Designing a minibinder for a Cannabaceae transmembrane protein

The target, a transmembrane protein from Cannabaceae: MCAAEMNNNADNFFGDRHLMLLFDAIRDGDLVKTRHYLTMMTPQAVKKLDPDTGKSALHLAAMAGSMDVIKELIEFLHDDNFLEVQGICDGHTALVDAIYYGIKDIVEYMVGRNKGILEIRSNGGLLPVALAFVWGYKEIGQFLYEETPHEALSSEEGKISGATVLTTTIRSLGEFGK

The starting binder, 75 residues long: MKRSEWLALSSTEQRKELEEYFASKGREYDPEDPDGNGLFFLIHDDEEAYDIFYDAFDEGKTIKEAFDEVEEYLS

The two are predicted to dock like this:
């Protein structure tokens, strides 16, 4: 836990019971409860972060692997920029959490909604494409590589990610040539 | 409306039904006041409220009748 970062963000956390119940339904992938609870909330309220994890509703839906809940949340929030929100402790966007769990269709969906998330580095400084290859998801990594602007991999801030992608890509190409 | 039809509605579509219910009572639905709206939040948190609401659908009642019965129970 990153206590100082959590304390610095206290105003961003929800404290009410209704949001706790909503976030529990999202964690469970429970579309019926999620839909019902959303009817009684504003997008502003739902954008608050979970105080236990420092993560948004979209992070929790991605971690649950629930495409239907993700789509419901994105329709409700009506703000594709919310995909850019980073978890307080690890700096992961919801995209990066979907990559971690290897859920390619969710990764593709999120990138299709907001391509800017391809260029958001986690706290270790790596881009999503680099993290996909580091975590061993070759197909997700290839998809993200094709979608990520070359400038993001060649800039001063992206050099570590670019080097990581190159080393894992060279190894993968040797396997594809068989 | 049948139970299955209600369950297939998106949150936006379910919200519209709540707004129409409040309007039929001369009330405004205020999603910025979850304590004032929280009564209906309990449909999925209170076993009796759940049964009242969903049994109303199975009995062929309208969505407004289902909301009336739940509100009377919870108030």
């Amino acid at each position: 836990m990153c206590a100082a970062e959590m304390n610095n963000n206290a105003d961003n956390f929800f404290g009410d019971r209704h949001l706790m119940l909503l976030f529990d339904a999202i964690r469970d992938g429970d579309l019926v409860k999620t839909r019902h609870y959303l009817t009684m909330m504003t997008p502003q309220a739902v954008k608050k972060l979970d105080p236990d994890t420092g993560k948004s509703a979209l992070h929790l839906a991605a971690m649950a692997g629930s495409m239907d809940v993700i789509k419901e949340l994105i329709e409700f929030l009506h703000d594709d920029n919310f995909l850019e929100v980073q978890g307080i402790c690890d700096g992961h966007t919801a995209l990066v959490d979907a990559i971690y769990y290897g859920i390619k269709d969710i990764v593709e969906y999120m990138v299709g909604r907001n391509k800017g998330i391809l260029e958001i580095r986690s706290n270790g400084g790596l881009l999503p494409v680099a993290l996909a290859f580091v975590w061993g998801y070759k197909e997700i990594g290839q998809f993200l590589y094709e979608e990520t602007p070359h400038e993001a991999l060649s800039s001063e801030e992206g050099k570590i990610s670019g080097a990581t992608v190159l080393t894992t890509t060279i190894r993968s190409l040797g396997e594809f040539g068989k | 409306m049948k139970r299955s039809e209600w369950l297939a509605l998106s949150s936006t579509e379910q919200r519209k039904e709540l707004e129409e219910y409040f309007a039929s009572k001369g009330r405004e639905y205020d999603p910025e006041d979850p304590d004032g709206n929280g009564l209906f939040f309990l449909i999925h948190d209170d076993e009796e409220a759940y049964d009242i609401f969903y049994d109303a659908f199975d009995e062929g009642k309208t969505i407004k009748e289902a909301f009336d019965e739940v509100e009377e129970y919870l108030s």

The site centres on the target helix spanning V32 to M40 and the loop residues M41 and T42, flanked by R17, H18 and L21 and by E72, E75 and F76. All structures and outcomes here are computed predictions, not measurements. Each round mutates the best design so far, called the template.

1. What happens with R15V and D35Q? Binder R15, in helix 2, hydrogen-bonds to the backbone of target L38, T39 and M41, while binder D35, in helix 3, grazes target H18. Prediction: The effect is negative, and the variant cannot be placed reliably. Valine cannot make arginine's side-chain hydrogen bonds, a likely cause, although D35Q may contribute.

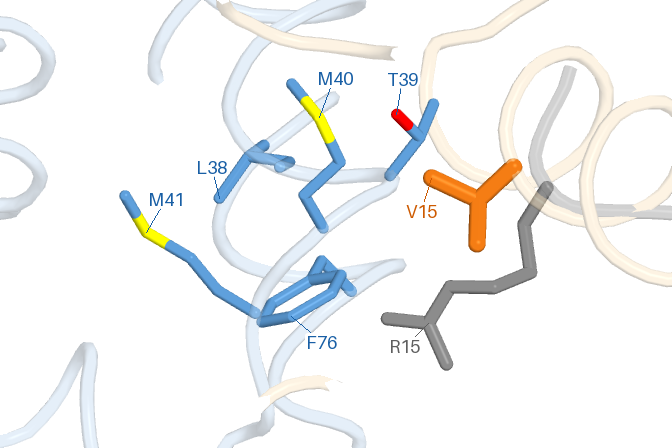
R15V laid onto the template's pose, with the old side chain gray, the new one orange, and target L38, T39, M40, M41 and F76 blue. Here and below, any dashes link polar atoms that lie close in one sampled model; the discussion ignores those that don't recur across predictions.

2. How do D45E and I63V fare? Binder D45, in helix 3, forms a salt bridge with target R17; binder I63, in helix 5, makes no lasting contact. Prediction: The effect is positive, and both mutations enter the template. E45 trades the salt bridge for packing against target L21 and a hydrogen bond to target Y37. Glutamate's extra reach may explain the gain, though it is not tested alone.

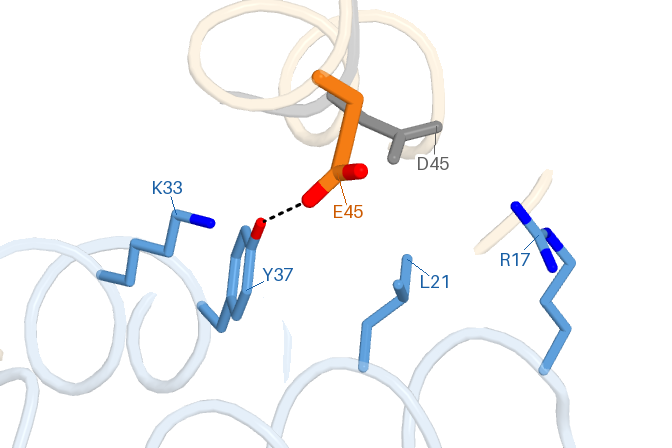
D45E beside target R17, L21, K33 and Y37.

3. What about R3K and F40Y? Binder R3, in helix 1, has no regular target partner, and binder F40, in helix 3, makes a backbone hydrogen bond with target H36. Prediction: A strongly negative effect follows, with no dependable binding arrangement. Both changes are conservative, and the contacts do not explain the loss.

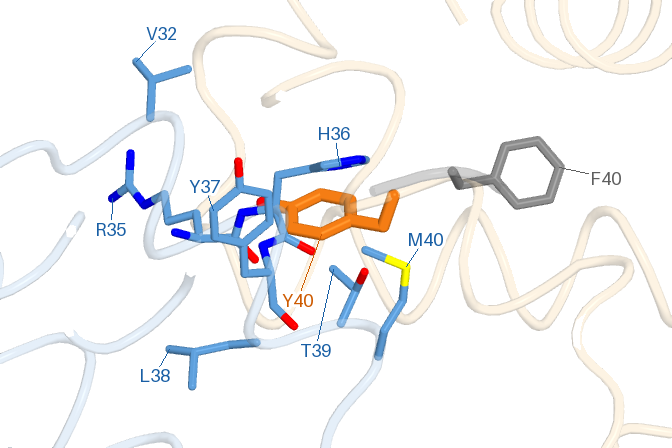
F40Y overlaid on the template's pose, near target H36, T39 and M40.

4. What if F40Y comes with D35E? In the template, F40 has its backbone bond to target H36, and D35 only brushes target H18. Prediction: This pairing has a negative effect. Binder E35 rests against target H18, while Y40 adds a hydrogen bond to target H36 and packs against H36 and T39. However, binder Y29 loses its bond to target M40, and binder P31 leaves target M41 and T42; these loop losses may outweigh the gains.

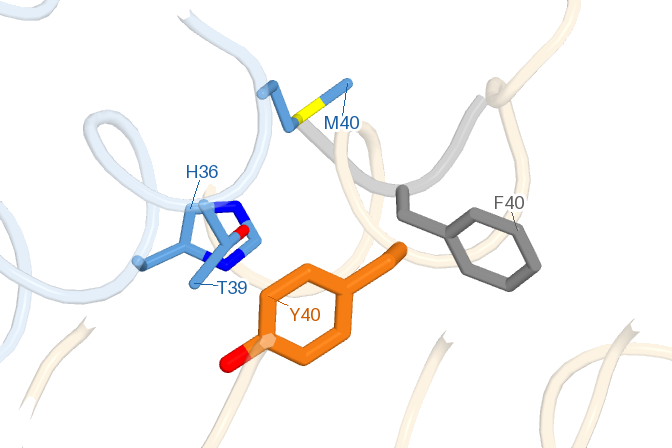
F40Y with target H36, T39 and M40.

5. Where do L9A and E45D lead? Binder L9, in a loop, makes a backbone hydrogen bond with target R35, and binder E45 contacts target L21 and Y37. Prediction: The effect is strongly negative, and no trustworthy pose emerges. Shortening E45 probably sacrifices its contacts, but the starting design docks with aspartate there, so losing leucine may matter too.

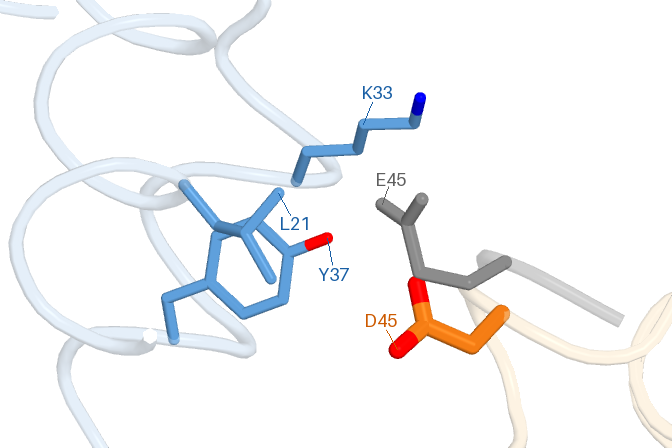
E45D near target L21, K33 and Y37.

6. What do K25Q, F40Y and H44G do together? Binder K25, in helix 2, has no stable contact; F40 has its backbone bond to target H36; and H44, in helix 3, lies against target K33, H36 and Y37. Prediction: Their effect is positive, and all three are carried forward. Y40 keeps the backbone bond and packs against target H36 and T39, while G44 makes its own backbone bond to H36. Binder Q14, P31 and I43 gain packing on target T39, M40 and H36, respectively, though binder Y29 and P34 lose contacts. Since F40Y also appears in losing variants, context seems important: removing the histidine may let helix 3 settle in a way that accommodates tyrosine.

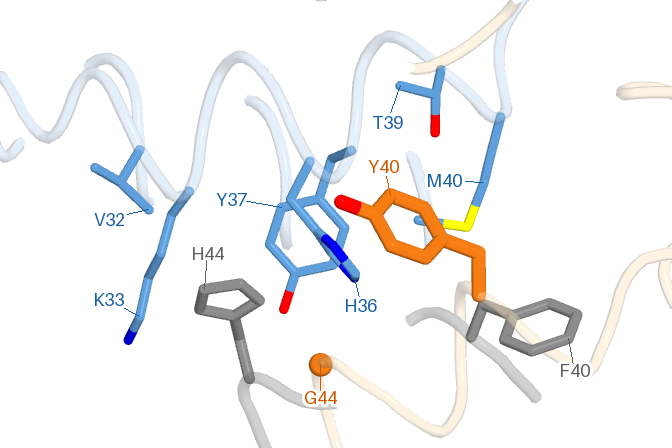
F40Y and H44G with target K33, H36, Y37, T39 and M40.

7. How does the template respond to Y40Q and F41Y? Binder Y40 covers target H36 and T39, and its neighbour F41 nestles among target H18, L21 and M40. Prediction: Here the effect is strongly negative. Q40 still touches both partners, but a side-chain bond to target H36 replaces the backbone one. Y41 retains its packing, adds target Y37 and hydrogen-bonds to target R17. Losing one ring, or bringing a hydroxyl into a partly nonpolar patch, could be the cost.

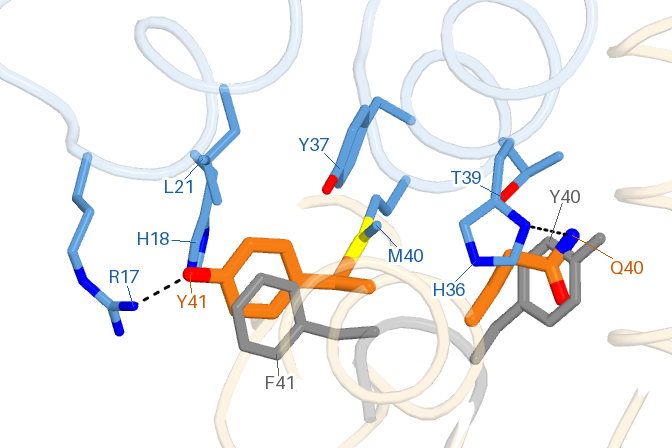
Y40Q and F41Y among target R17, H18, L21, H36, T39 and M40.

8. What comes of R15K and I43V? Binder R15 bonds to the backbone of target T39 and M41, and I43, in helix 3, leans on target H36. Prediction: The pair has a negative effect. V43 preserves its contact, whereas K15 touches target T39 without either hydrogen bond. Charge alone seems insufficient, perhaps because arginine's branched tip can bridge several backbone carbonyls.

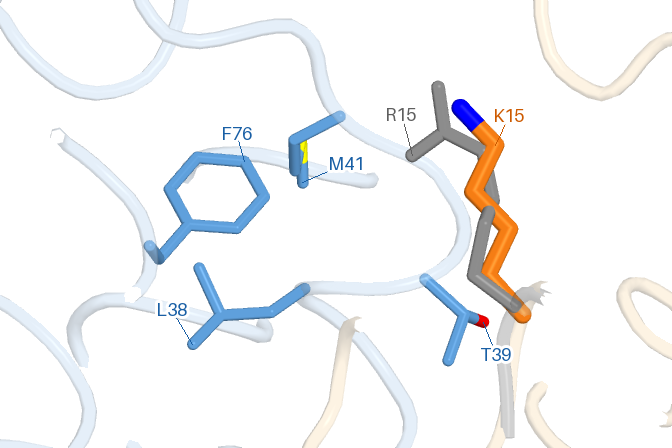
R15K beside target L38, T39, M41 and F76.

9. What follows from L7F and F41R? Binder L7, in helix 1, touches target V32 and makes a backbone bond with target R35; F41 sits against target H18, L21 and M40. Prediction: The effect comes out negative. F7 keeps both contacts, but R41 retains only target H18, and binder E45 shifts its bond from target Y37 to H18. A charged side chain probably suits the target's leucine and methionine poorly.

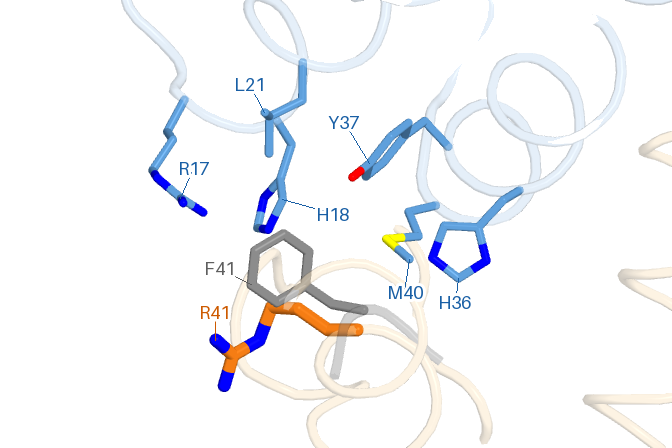
F41R with target R17, H18, L21, Y37 and M40.

10. How do G38E and T62S fare? Neither binder G38, in helix 3, nor T62, in a loop, touches the target consistently. Prediction: The effect is strongly positive, and both join the template. The new residues make no lasting contact either, but binder S11 and Q14 gain hydrogen bonds to target T39, while binder Y29 loses its bond there and P31 leaves target M40. Replacing flexible glycine may steady helix 3, although the contacts cannot establish this or separate the mutations.

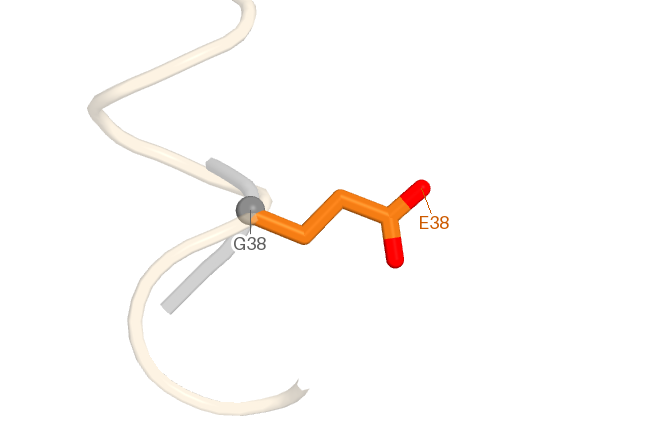
G38E, with no target residue near enough to draw.

11. What happens with A8M and R15S? Binder A8, in helix 1, skims target R35, while R15 still bonds to target T39 and M41. Prediction: A strongly negative effect results, leaving the binding arrangement uncertain. Serine is probably too short to replace arginine's bonds, though A8M may share the blame.

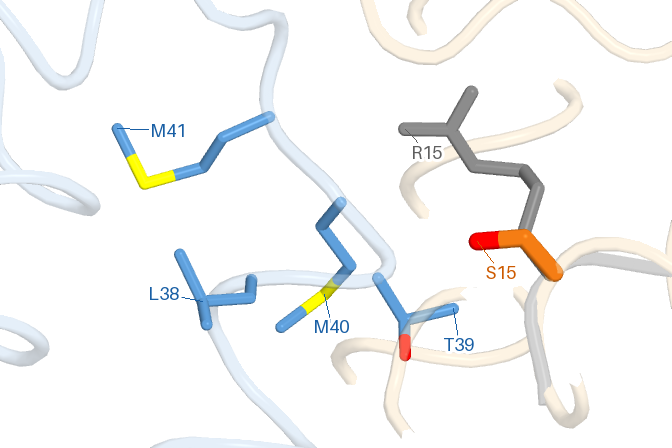
R15S near target L38, T39, M40 and M41.

12. What about D35E and E69L? Neither binder D35 nor E69, in helix 5, has a regular target partner in this template. Prediction: The effect is roughly neutral, so the template stays. Both new residues remain unengaged, which may be why little changes, although binder P31 picks up target T42.

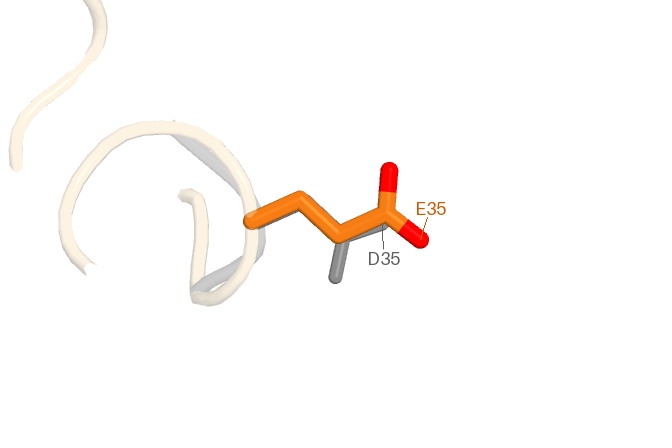
D35E, with no target residue within drawing range.

13. Where do A8I and F41W lead? Binder A8 grazes target R35, and F41 now contacts target R17, H18, L21, Y37 and M40. Prediction: Their effect is strongly negative. I8 remains marginal, while W41 gives up target R17 and L21 for M41, and binder N37 loses target M40. The larger ring plausibly fits this patch less well.

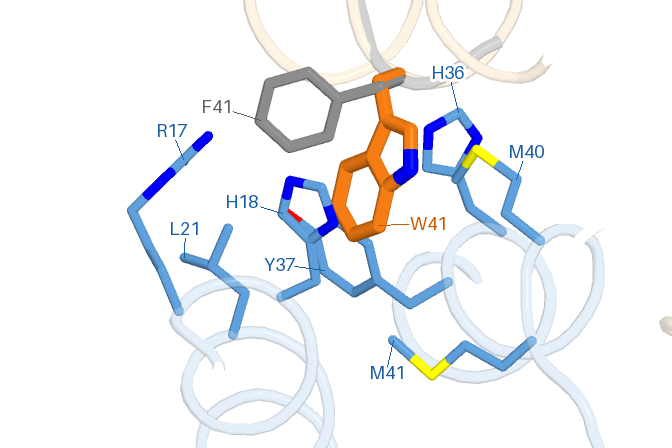
F41W among target R17, H18, L21, Y37, M40 and M41.

14. What do Q14T and P31L bring? Binder Q14, in helix 2, packs against and hydrogen-bonds to target T39, and loop residue P31 touches target M41. Prediction: The effect is strongly negative. T14 keeps only the packing, L31 moves to target M40, and binder L9 and S11 lose backbone bonds to target R35 and T39, respectively. Threonine's shorter reach or a loop loosened without proline could be responsible.

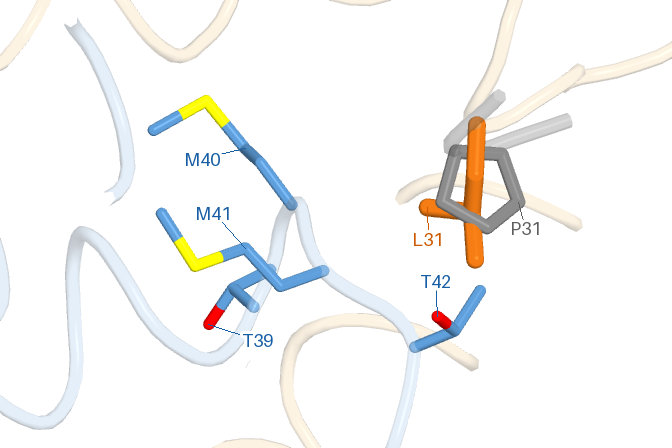
P31L beside target T39, M40, M41 and T42.

15. How does the template take S11T, L18A and F41V? In binder helix 2, S11 touches target R35 and L38 and bonds to target T39 and E72, while L18 brushes T39. Binder F41 occupies the patch around target L21. Prediction: Together they have a strongly negative effect, with no reliable pose. Threonine may crowd serine's position and valine may underfill the patch, but none of the three mutations is isolated.

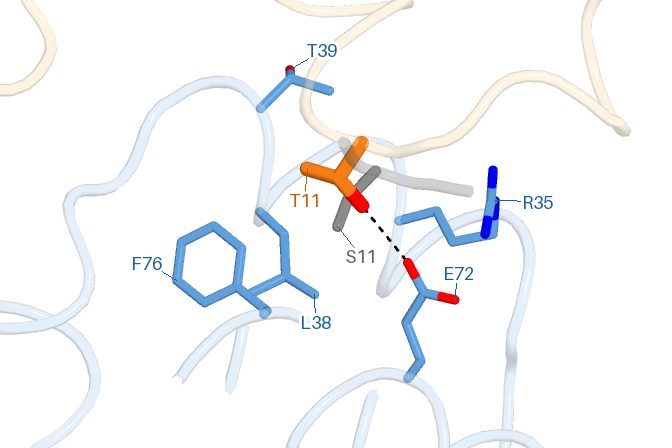
S11T with target R35, L38, T39, E72 and F76.

The best design comes from round 10, carries K25Q, G38E, F40Y, H44G, D45E, T62S and I63V, and is predicted to be far better than the start, with a confidently modelled interface.

Its sequence: MKRSEWLALSSTEQRKELEEYFASQGREYDPEDPDGNELYFLIGEDEEAYDIFYDAFDEGKSVKEAFDEVEEYLS

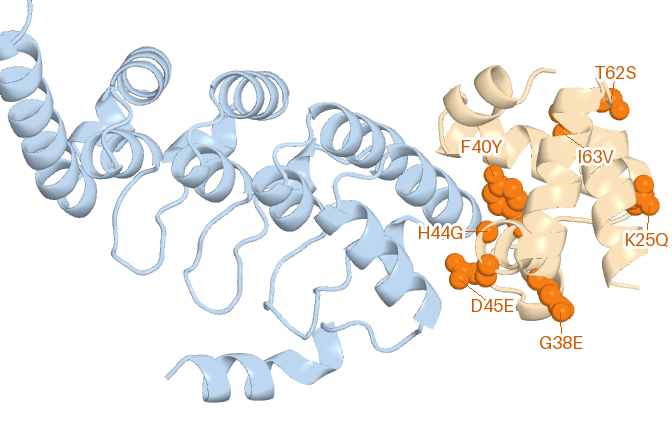
The final complex, with the target pale blue, the binder pale orange and side chains that differ from the start as orange spheres.

The predictions favor a binder that holds the target's V32 to M40 helix through hydrogen bonds and aromatic packing. In binder helix 2, they favor a small serine at 11 for target T39 and E72, glutamine at 14 for T39, and arginine at 15 for the backbone of T39 and M41. Binder L7 and L9 add backbone bonds to target R35, and binder P31 meets target M41.

In binder helix 3, they favor phenylalanine at 41 against target L21 and M40, tyrosine at 40 together with glycine at 44 around target H36, and glutamate at 45 reaching target Y37. Glutamate at 38 may help indirectly. Because mutations always come in groups, each preference is an inference, but the most consistent warnings are against replacing binder R15, even with lysine, and against making binder F41 smaller, larger, more polar or charged.